The target was the very short patch repair endonuclease from Rubripirellula obstinata.

Target sequence: MASVTAKDTKPELVVRKLVHRLGYRYRLHVADLPGKPDLVFKRLRLVIFVNGCFWHQHRGCRKSKLPTMNRSFWTEKLFRNKQRDKQNKRRLTSLGWTYLVIWECETRRIDRLTEKLSRFLTEQEQHAEETNRH

Starting minibinder: MTRREEGFEFLAAAMRHGNSGADWELIYELARFLTAEDLAELERRARRMRLPRDFRRRLLRVLRRARREARARQ

Here is the predicted structure of the unmutated complex.
Amino acid sequence: MASVTAKDTKPELVVRKLVHRLGYRYRLHVADLPGKPDLVFKRLRLVIFVNGCFWHQHRGCRKSKLPTMNRSFWTEKLFRNKQRDKQNKRRLTSLGWTYLVIWECETRRIDRLTEKLSRFLTEQEQHAEETNRH
Amino acid sequence: MTRREEGFEFLAAAMRHGNSGADWELIYELARFLTAEDLAELERRARRMRLPRDFRRRLLRVLRRARREARARQ
């Protein structure tokens, strides 16, 4: 766990509250899935990752901007994290799961995030109904 | 820039932008390349900055450990 605080406005908590408000049930602890997703929707075969912008290097985000560096093994470490994220997503897809990434910076605009989550979850329910016809 | 200087700037950036979902193993790895003087400076910054309480506490613990280790090597 990255935090031990009793009071927390963590990005994953924001996402969990919004998803719950939208009426969707999820699981938090599913040990078998690649990347240990933050939210798992078994009925929809869907997962959500809530990524920190700095540590997962959100492209174009001010929170992910690094100082100018001539050479650094720490930027290489961050590249390896990106490769691992990519591999985990590929593995999830091969297992029949769909994923959504929510970035830390997105959790600061609640109205926009709610709309994004609602649209995505509605689309996944429609997809699940279409797949069941086969 | 030297590896030490790059590590210092990375940790300074992490304090400003990466206090959510921090990679504590990497933070410790970076801190181990710093001098005791660099680590003391980062400790001073961590006390001055507006940081989440549990992030500050854990960061200070990591920095102090690294500082003790750096002094033992000198």
């Amino acid at each position: 766990m990255a935090s031990v605080t009793a009071k927390d406005t963590k990005p994953e908590l924001v996402v969990r509250k919004l998803v719950h408000r939208l009426g969707y049930r999820y699981r938090l602890h599913v040990a078998d899935l690649p990347g240990k997703p933050d939210l798992v929707f078994k009925r929809l075969r869907l997962v959500i990752f809530v990524n920190g912008c700095f540590w997962h290097q959100h492209r174009g985000c001010r929170k992910s901007k690094l100082p100018t560096m001539n050479r650094s093994f720490w930027t290489e470490k961050l590249f390896r994290n990106k490769q691992r994220d990519k591999q985990n997503k590929r593995r999830l897809t091969s297992l029949g799961w769909t994923y959504l990434v929510i970035w830390e910076c997105e959790t600061r605009r609640i109205d926009r995030l709610t709309e994004k989550l609602s649209r995505f979850l509605t689309e996944q329910e429609q997809h699940a109904e279409e797949t069941n016809r086969h | 820039m030297t590896r030490r200087e790059e590590g210092f700037e990375f940790l300074a950036a992490a304090m400003r932008h990466g206090n959510s979902g921090a990679d504590w193993e990497l933070i410790y790895e970076l801190a181990r390349f710093l001098t005791a003087e660099d680590l003391a400076e980062l400790e001073r910054r961590a006390r001055r900055m507006r940081l989440p309480r549990d992030f500050r506490r854990r960061l200070l613990r990591v920095l102090r450990r690294a500082r003790r280790e750096a002094r033992a090597r000198q």

All structures and binding changes below were computed, not measured.

## Mutant 1: F10L

Binder Phe10, in helix 1, lay against the target's Phe54, Trp55, Leu66, Met69, Trp74 and Leu78. Modelling suggested that F10L severely hindered recognition, so the starting design remained the running best. No reliable complex emerged; leucine probably filled too little of this broad hydrophobic patch.

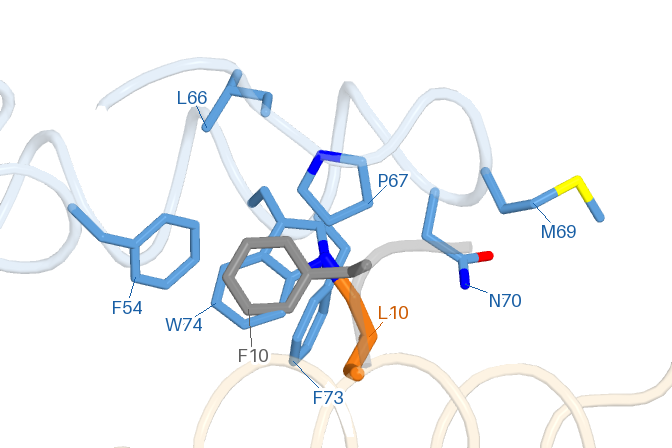
F10L, with the old side chain gray, the new one orange, and target residues including Phe54 and Trp74 blue. The close-ups each come from a single predicted structure, whose polar contacts are dashed; the text goes by what most predictions agree on, which may be fewer bonds.

## Mutant 2: L30F

Leu30, in the binder's helix 2, rested on target Trp74. With L30F, engagement was predicted to be badly impaired. The binder could not be placed with confidence, perhaps because a rigid ring needed more room than Trp74 left.

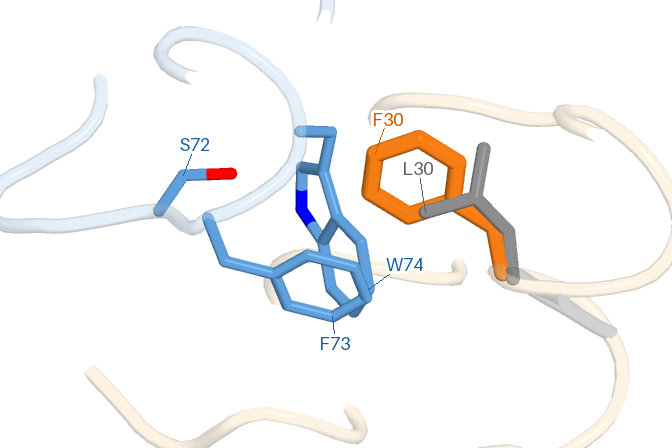
L30F overlaid on the earlier pose, beside target Ser72, Phe73 and Trp74.

## Mutant 3: G18A

Gly18, in the binder loop after helix 1, made a backbone hydrogen bond to target Trp55. Predicted engagement by the G18A variant waned sharply. Its placement was uncertain, but even a methyl group may crowd this turn or disfavor a backbone shape that glycine adopts easily.

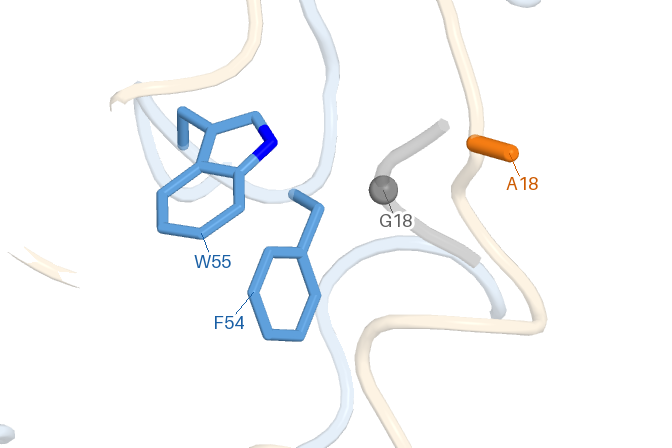
G18A overlaid on the earlier pose, with target Phe54 and Trp55.

## Mutant 4: L30M

L30M replaced the binder leucine touching target Trp74 with a longer, unbranched side chain. It was expected to weaken the complex. No dependable pose resulted, though methionine's flexibility might explain why it cost less than phenylalanine.

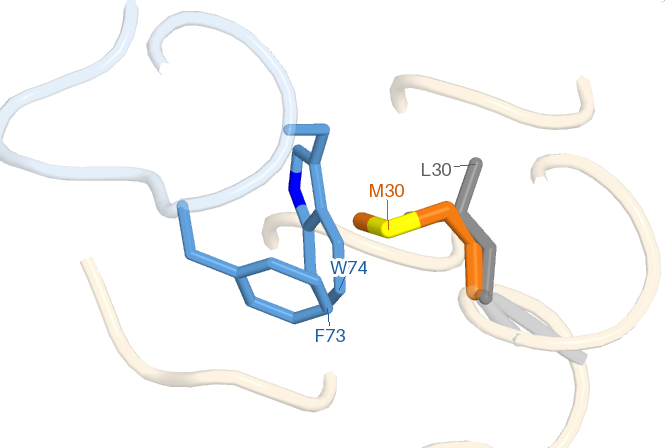
L30M on the earlier pose, near target Phe73 and Trp74.

## Mutant 5: H17D

Binder His17, at the end of helix 1, touched target Lys63. Following H17D, the binder was predicted to bind far less tightly. An acid near a lysine looks attractive on paper, but there was no trustworthy structure to support a salt bridge. Partly burying the charge may have been too costly.

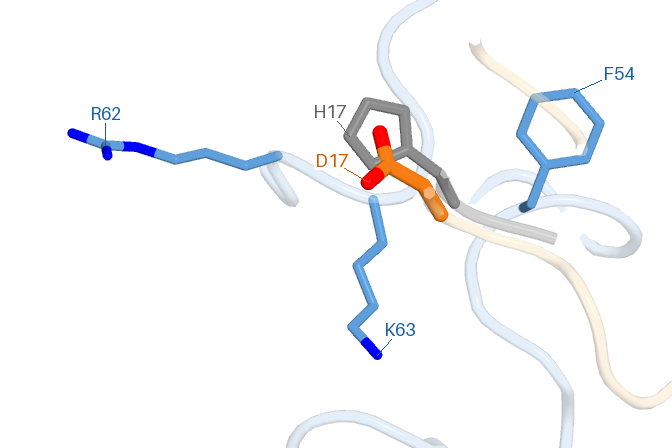
H17D on the earlier pose, with target Phe54, Arg62 and Lys63.

## Mutant 6: H17N

H17N swapped the same histidine, next to target Lys63, for a small neutral amide. Computed binding went up, making this the running best. Asn17 kept the Lys63 contact and added target Phe54, while binder Phe10 lost touch with target Met69. Since asparagine and aspartate are similar in shape, neutrality probably mattered.

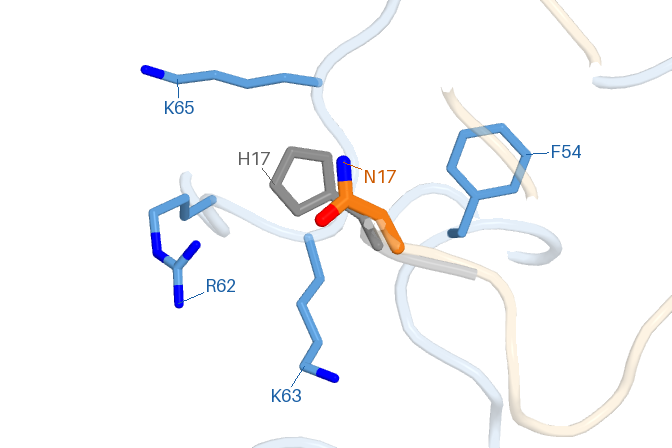
H17N among target Phe54, Arg62, Lys63 and Lys65.

## Mutant 7: G18I

With H17N carried forward, G18I replaced the binder glycine hydrogen-bonded to target Trp55. The model suggested that this greatly hindered recognition. It gave no clear binding arrangement, and, as with alanine, the turn seemed intolerant of a side chain.

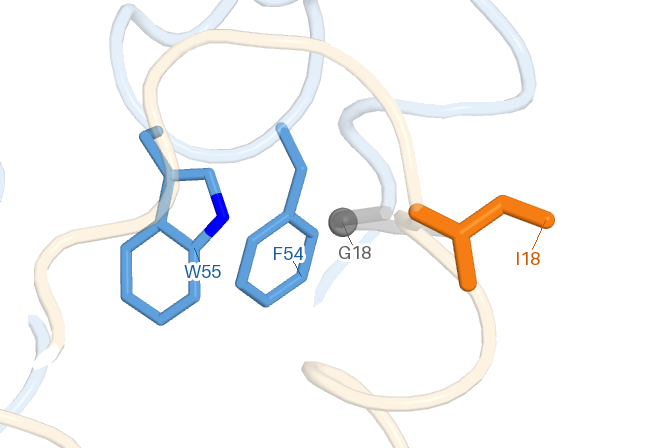
G18I superimposed on the earlier pose, beside target Phe54 and Trp55.

## Mutant 8: A22E

Ala22, in the same binder loop, sat against target Trp55. Once the binder took on A22E, its modelled engagement was heavily impaired. The pose was unresolved; a long, charged side chain plausibly suited the indole ring much less than a methyl did.

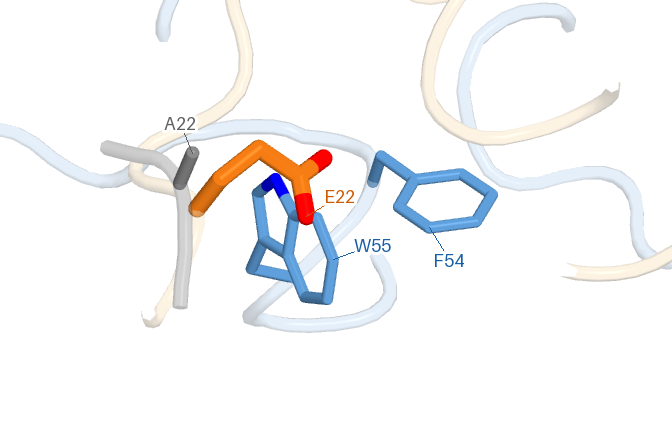
A22E superimposed on the earlier pose, near target Phe54 and Trp55.

## Mutant 9: N17Q

N17Q added one methylene to binder Asn17, which contacted target Phe54 and Lys63. Predicted engagement fell steeply. No convincing complex formed in the model. Because the amide was retained, the extra length or flexibility was the likely problem.

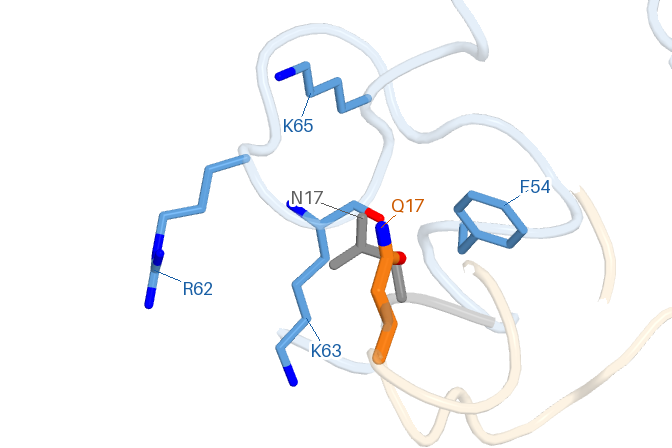
N17Q with target Phe54, Arg62, Lys63 and Lys65.

## Mutant 10: G21F

Gly21, in the binder loop, only grazed target Trp55. G21F was expected to weaken the complex greatly. The ring's contacts could not be trusted, but this glycine may have mattered more for loop shape than for anything it touched.

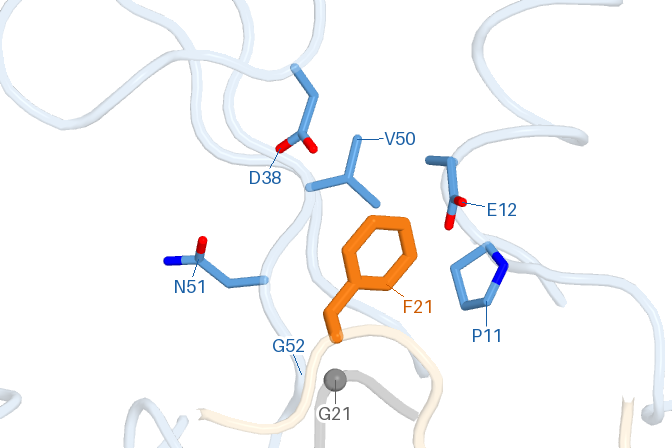
G21F with target residues including Pro11, Glu12, Val50 and Asn51.

## Mutant 11: R50L

Binder Arg50 lay in a later loop and had no consistent contact with the target. After R50L, the binder was predicted to hold on far less tightly. Its position became uncertain, and the contacts do not explain the loss.

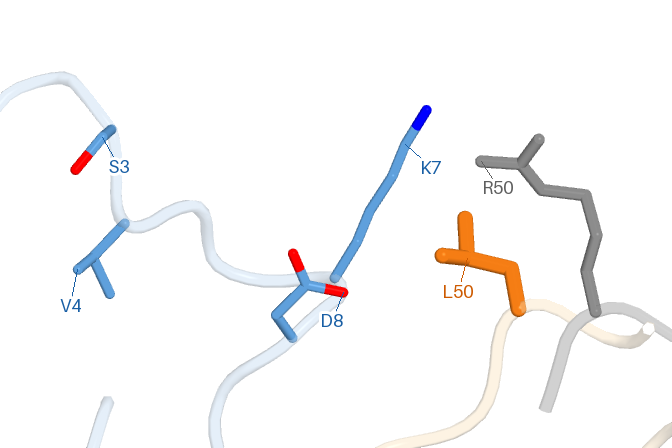
R50L with target Ser3, Val4, Lys7 and Asp8.

## Mutant 12: F10A

F10A removed the binder ring that touched target Phe54, Trp55, Leu66, Trp74 and Leu78. Computed binding went far down. No well-defined pose remained, presumably because a methyl left most of that hydrophobic surface uncovered.

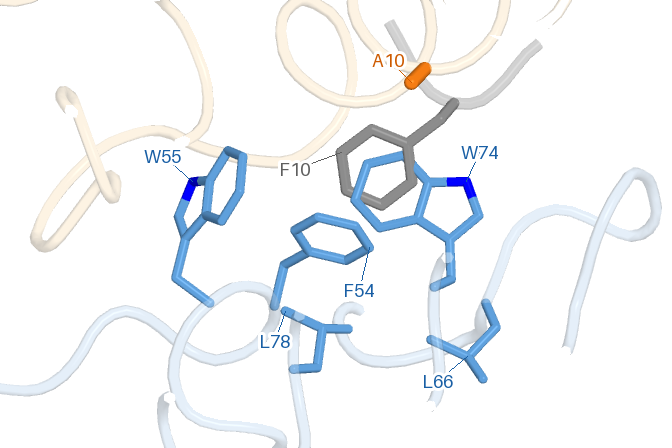
F10A amid target Phe54, Trp55, Leu66, Trp74 and Leu78.

## Mutant 13: L30A

L30A shortened the binder leucine resting on target Trp74. Modelling suggested that it greatly enhanced recognition, and H17N+L30A became the running best. Ala30 still touched Trp74, and binder Glu6 gained a contact with target Ser72. Together with the phenylalanine and methionine results, this suggested a tight spot where less bulk let helix 2 settle against the tryptophan.

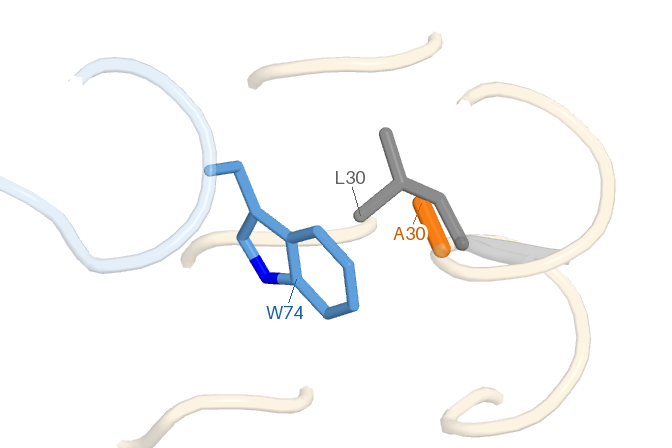
L30A beside target Trp74.

## Mutant 14: S20Y

Ser20, in the binder loop, touched target Pro11 and Glu104. With S20Y, engagement was predicted to be enhanced, so H17N+L30A+S20Y became the running best. Tyr20 kept both contacts, reached target Lys10, Glu12, Val50, Asn51 and Gly52, and hydrogen-bonded to the Val50 backbone. The ring probably supplied extra packing surface while the hydroxyl suited the polar surroundings.

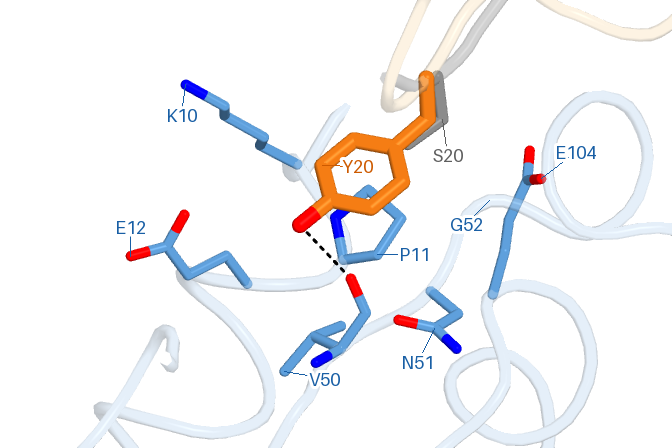
S20Y with target residues including Pro11, Val50 and Glu104.

## Mutant 15: F10W

In the running best, binder Phe10 contacted target Phe54, Trp55, Trp74 and Leu78. Modelled engagement by the F10W variant waned. Trp10 kept the same partners, but binder Arg3 lost both its packing and its backbone hydrogen bond with target Trp74. The larger ring may have nudged the start of helix 1 away.

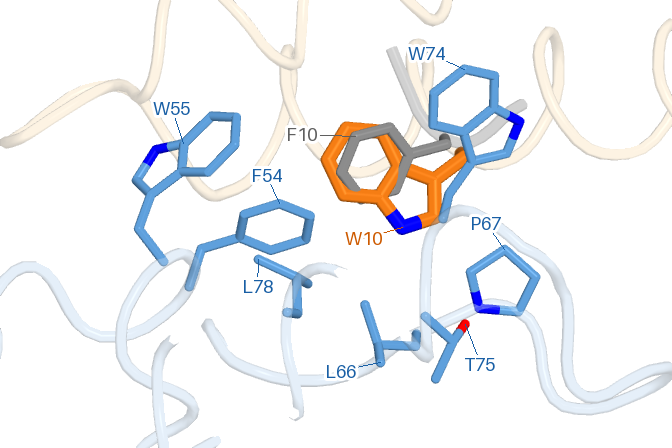
F10W with target residues including Phe54, Trp55, Trp74 and Leu78.

## Mutant 16: E29K

Binder Glu29, in helix 2, leaned on target Trp74 and formed a salt bridge with target Lys77. E29K was expected to leave the complex about as strong, and was not kept. Lys29 lost the bridge and merely brushed Trp74. The ion pair apparently contributed little, as is common when water competes for the charges.

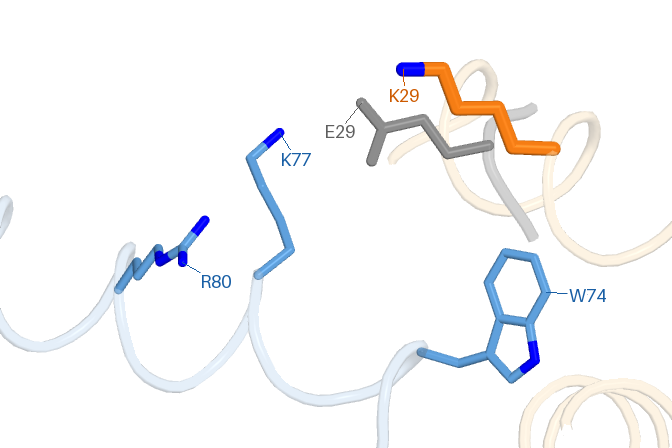
E29K near target Trp74, Lys77 and Arg80.

## Mutant 17: F10L

F10L came up again, now on H17N+L30A+S20Y, where binder Phe10 touched target Phe54, Trp55, Trp74 and Leu78. The mutant was predicted to bind about as tightly as the running best, which stayed in place. Leu10 retained only Phe54 and Trp74; binder Arg3 also stopped packing against target Trp74, and binder Asn17 against target Phe54. The substitutions gained since the first mutant may have made the interface less dependent on this ring.

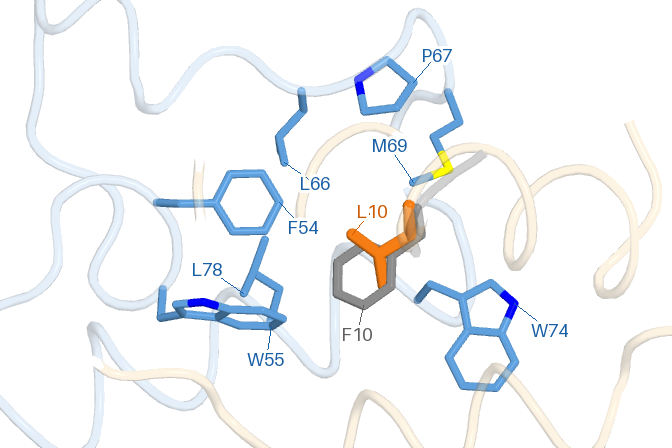
F10L with target residues including Phe54, Trp55, Trp74 and Leu78.

## Mutant 18: E9I

Binder Glu9, in helix 1, lay against target Pro67. With E9I, computed binding essentially stayed put, and glutamate was retained. Ile9 touched the same proline, suggesting that this contact depended little on charge or branching.

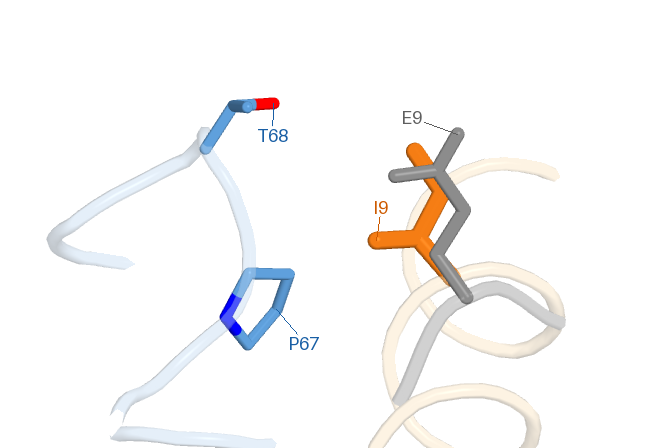
E9I beside target Pro67 and Thr68.

## Mutant 19: F33L

Binder Phe33, in helix 2, contacted target Trp74. The model suggested that F33L had little effect on recognition, leaving the running best unchanged. Leu33 still reached Trp74, so a nonaromatic hydrophobic side chain seemed sufficient.

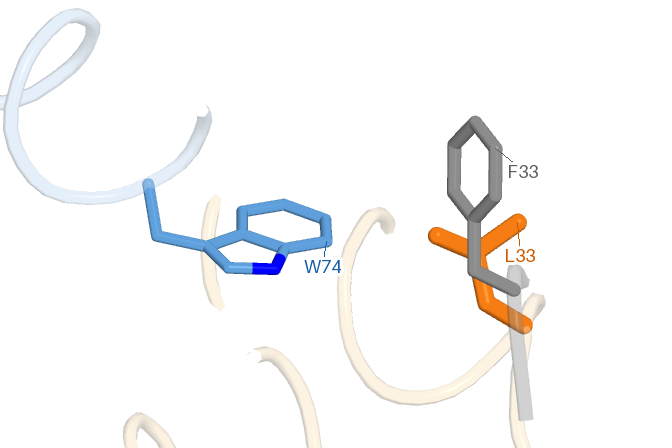
F33L next to target Trp74.

## The overall best

The best design was H17N+L30A+S20Y, with a confidently modelled interface and far better predicted binding than the start.

Final sequence: MTRREEGFEFLAAAMRNGNYGADWELIYEAARFLTAEDLAELERRARRMRLPRDFRRRLLRVLRRARREARARQ

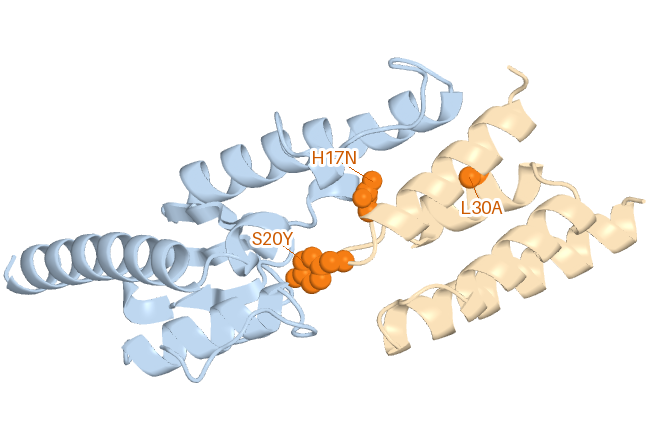
The whole final complex, with the target pale blue, the binder pale orange and the side chains that differ from the start as orange spheres.

The predictions favor a binder that covers the target's Phe54, Trp55, Trp74 and Leu78 without crowding them. Phenylalanine is the safest choice at binder position 10: tryptophan and alanine did worse, and leucine was tolerated only in the improved background. Binder Ala13, Ala14, Leu26 and Ile27 completed the packing on this patch, with hydrogen bonds from Arg3 to target Trp74 and Asp23 to target Asn81, although none of these positions was varied.

Around that core, the predictions favor a small side chain at binder position 30, facing target Trp74, and a short neutral amide at 17, beside target Phe54 and Lys63. In the binder loop, they favor keeping Gly18, Gly21 and Ala22, with tyrosine at 20 extending the interface to the backbone of target Val50. Binder positions 9, 29 and 33 look more forgiving, each on the evidence of one substitution.

On the binder, the predictions argue against bulk at 30, aspartate or a longer amide at 17, side chains in place of the glycines at 18 and 21, and glutamate at 22. They also favor keeping Arg50, even though it made no lasting contact with the target.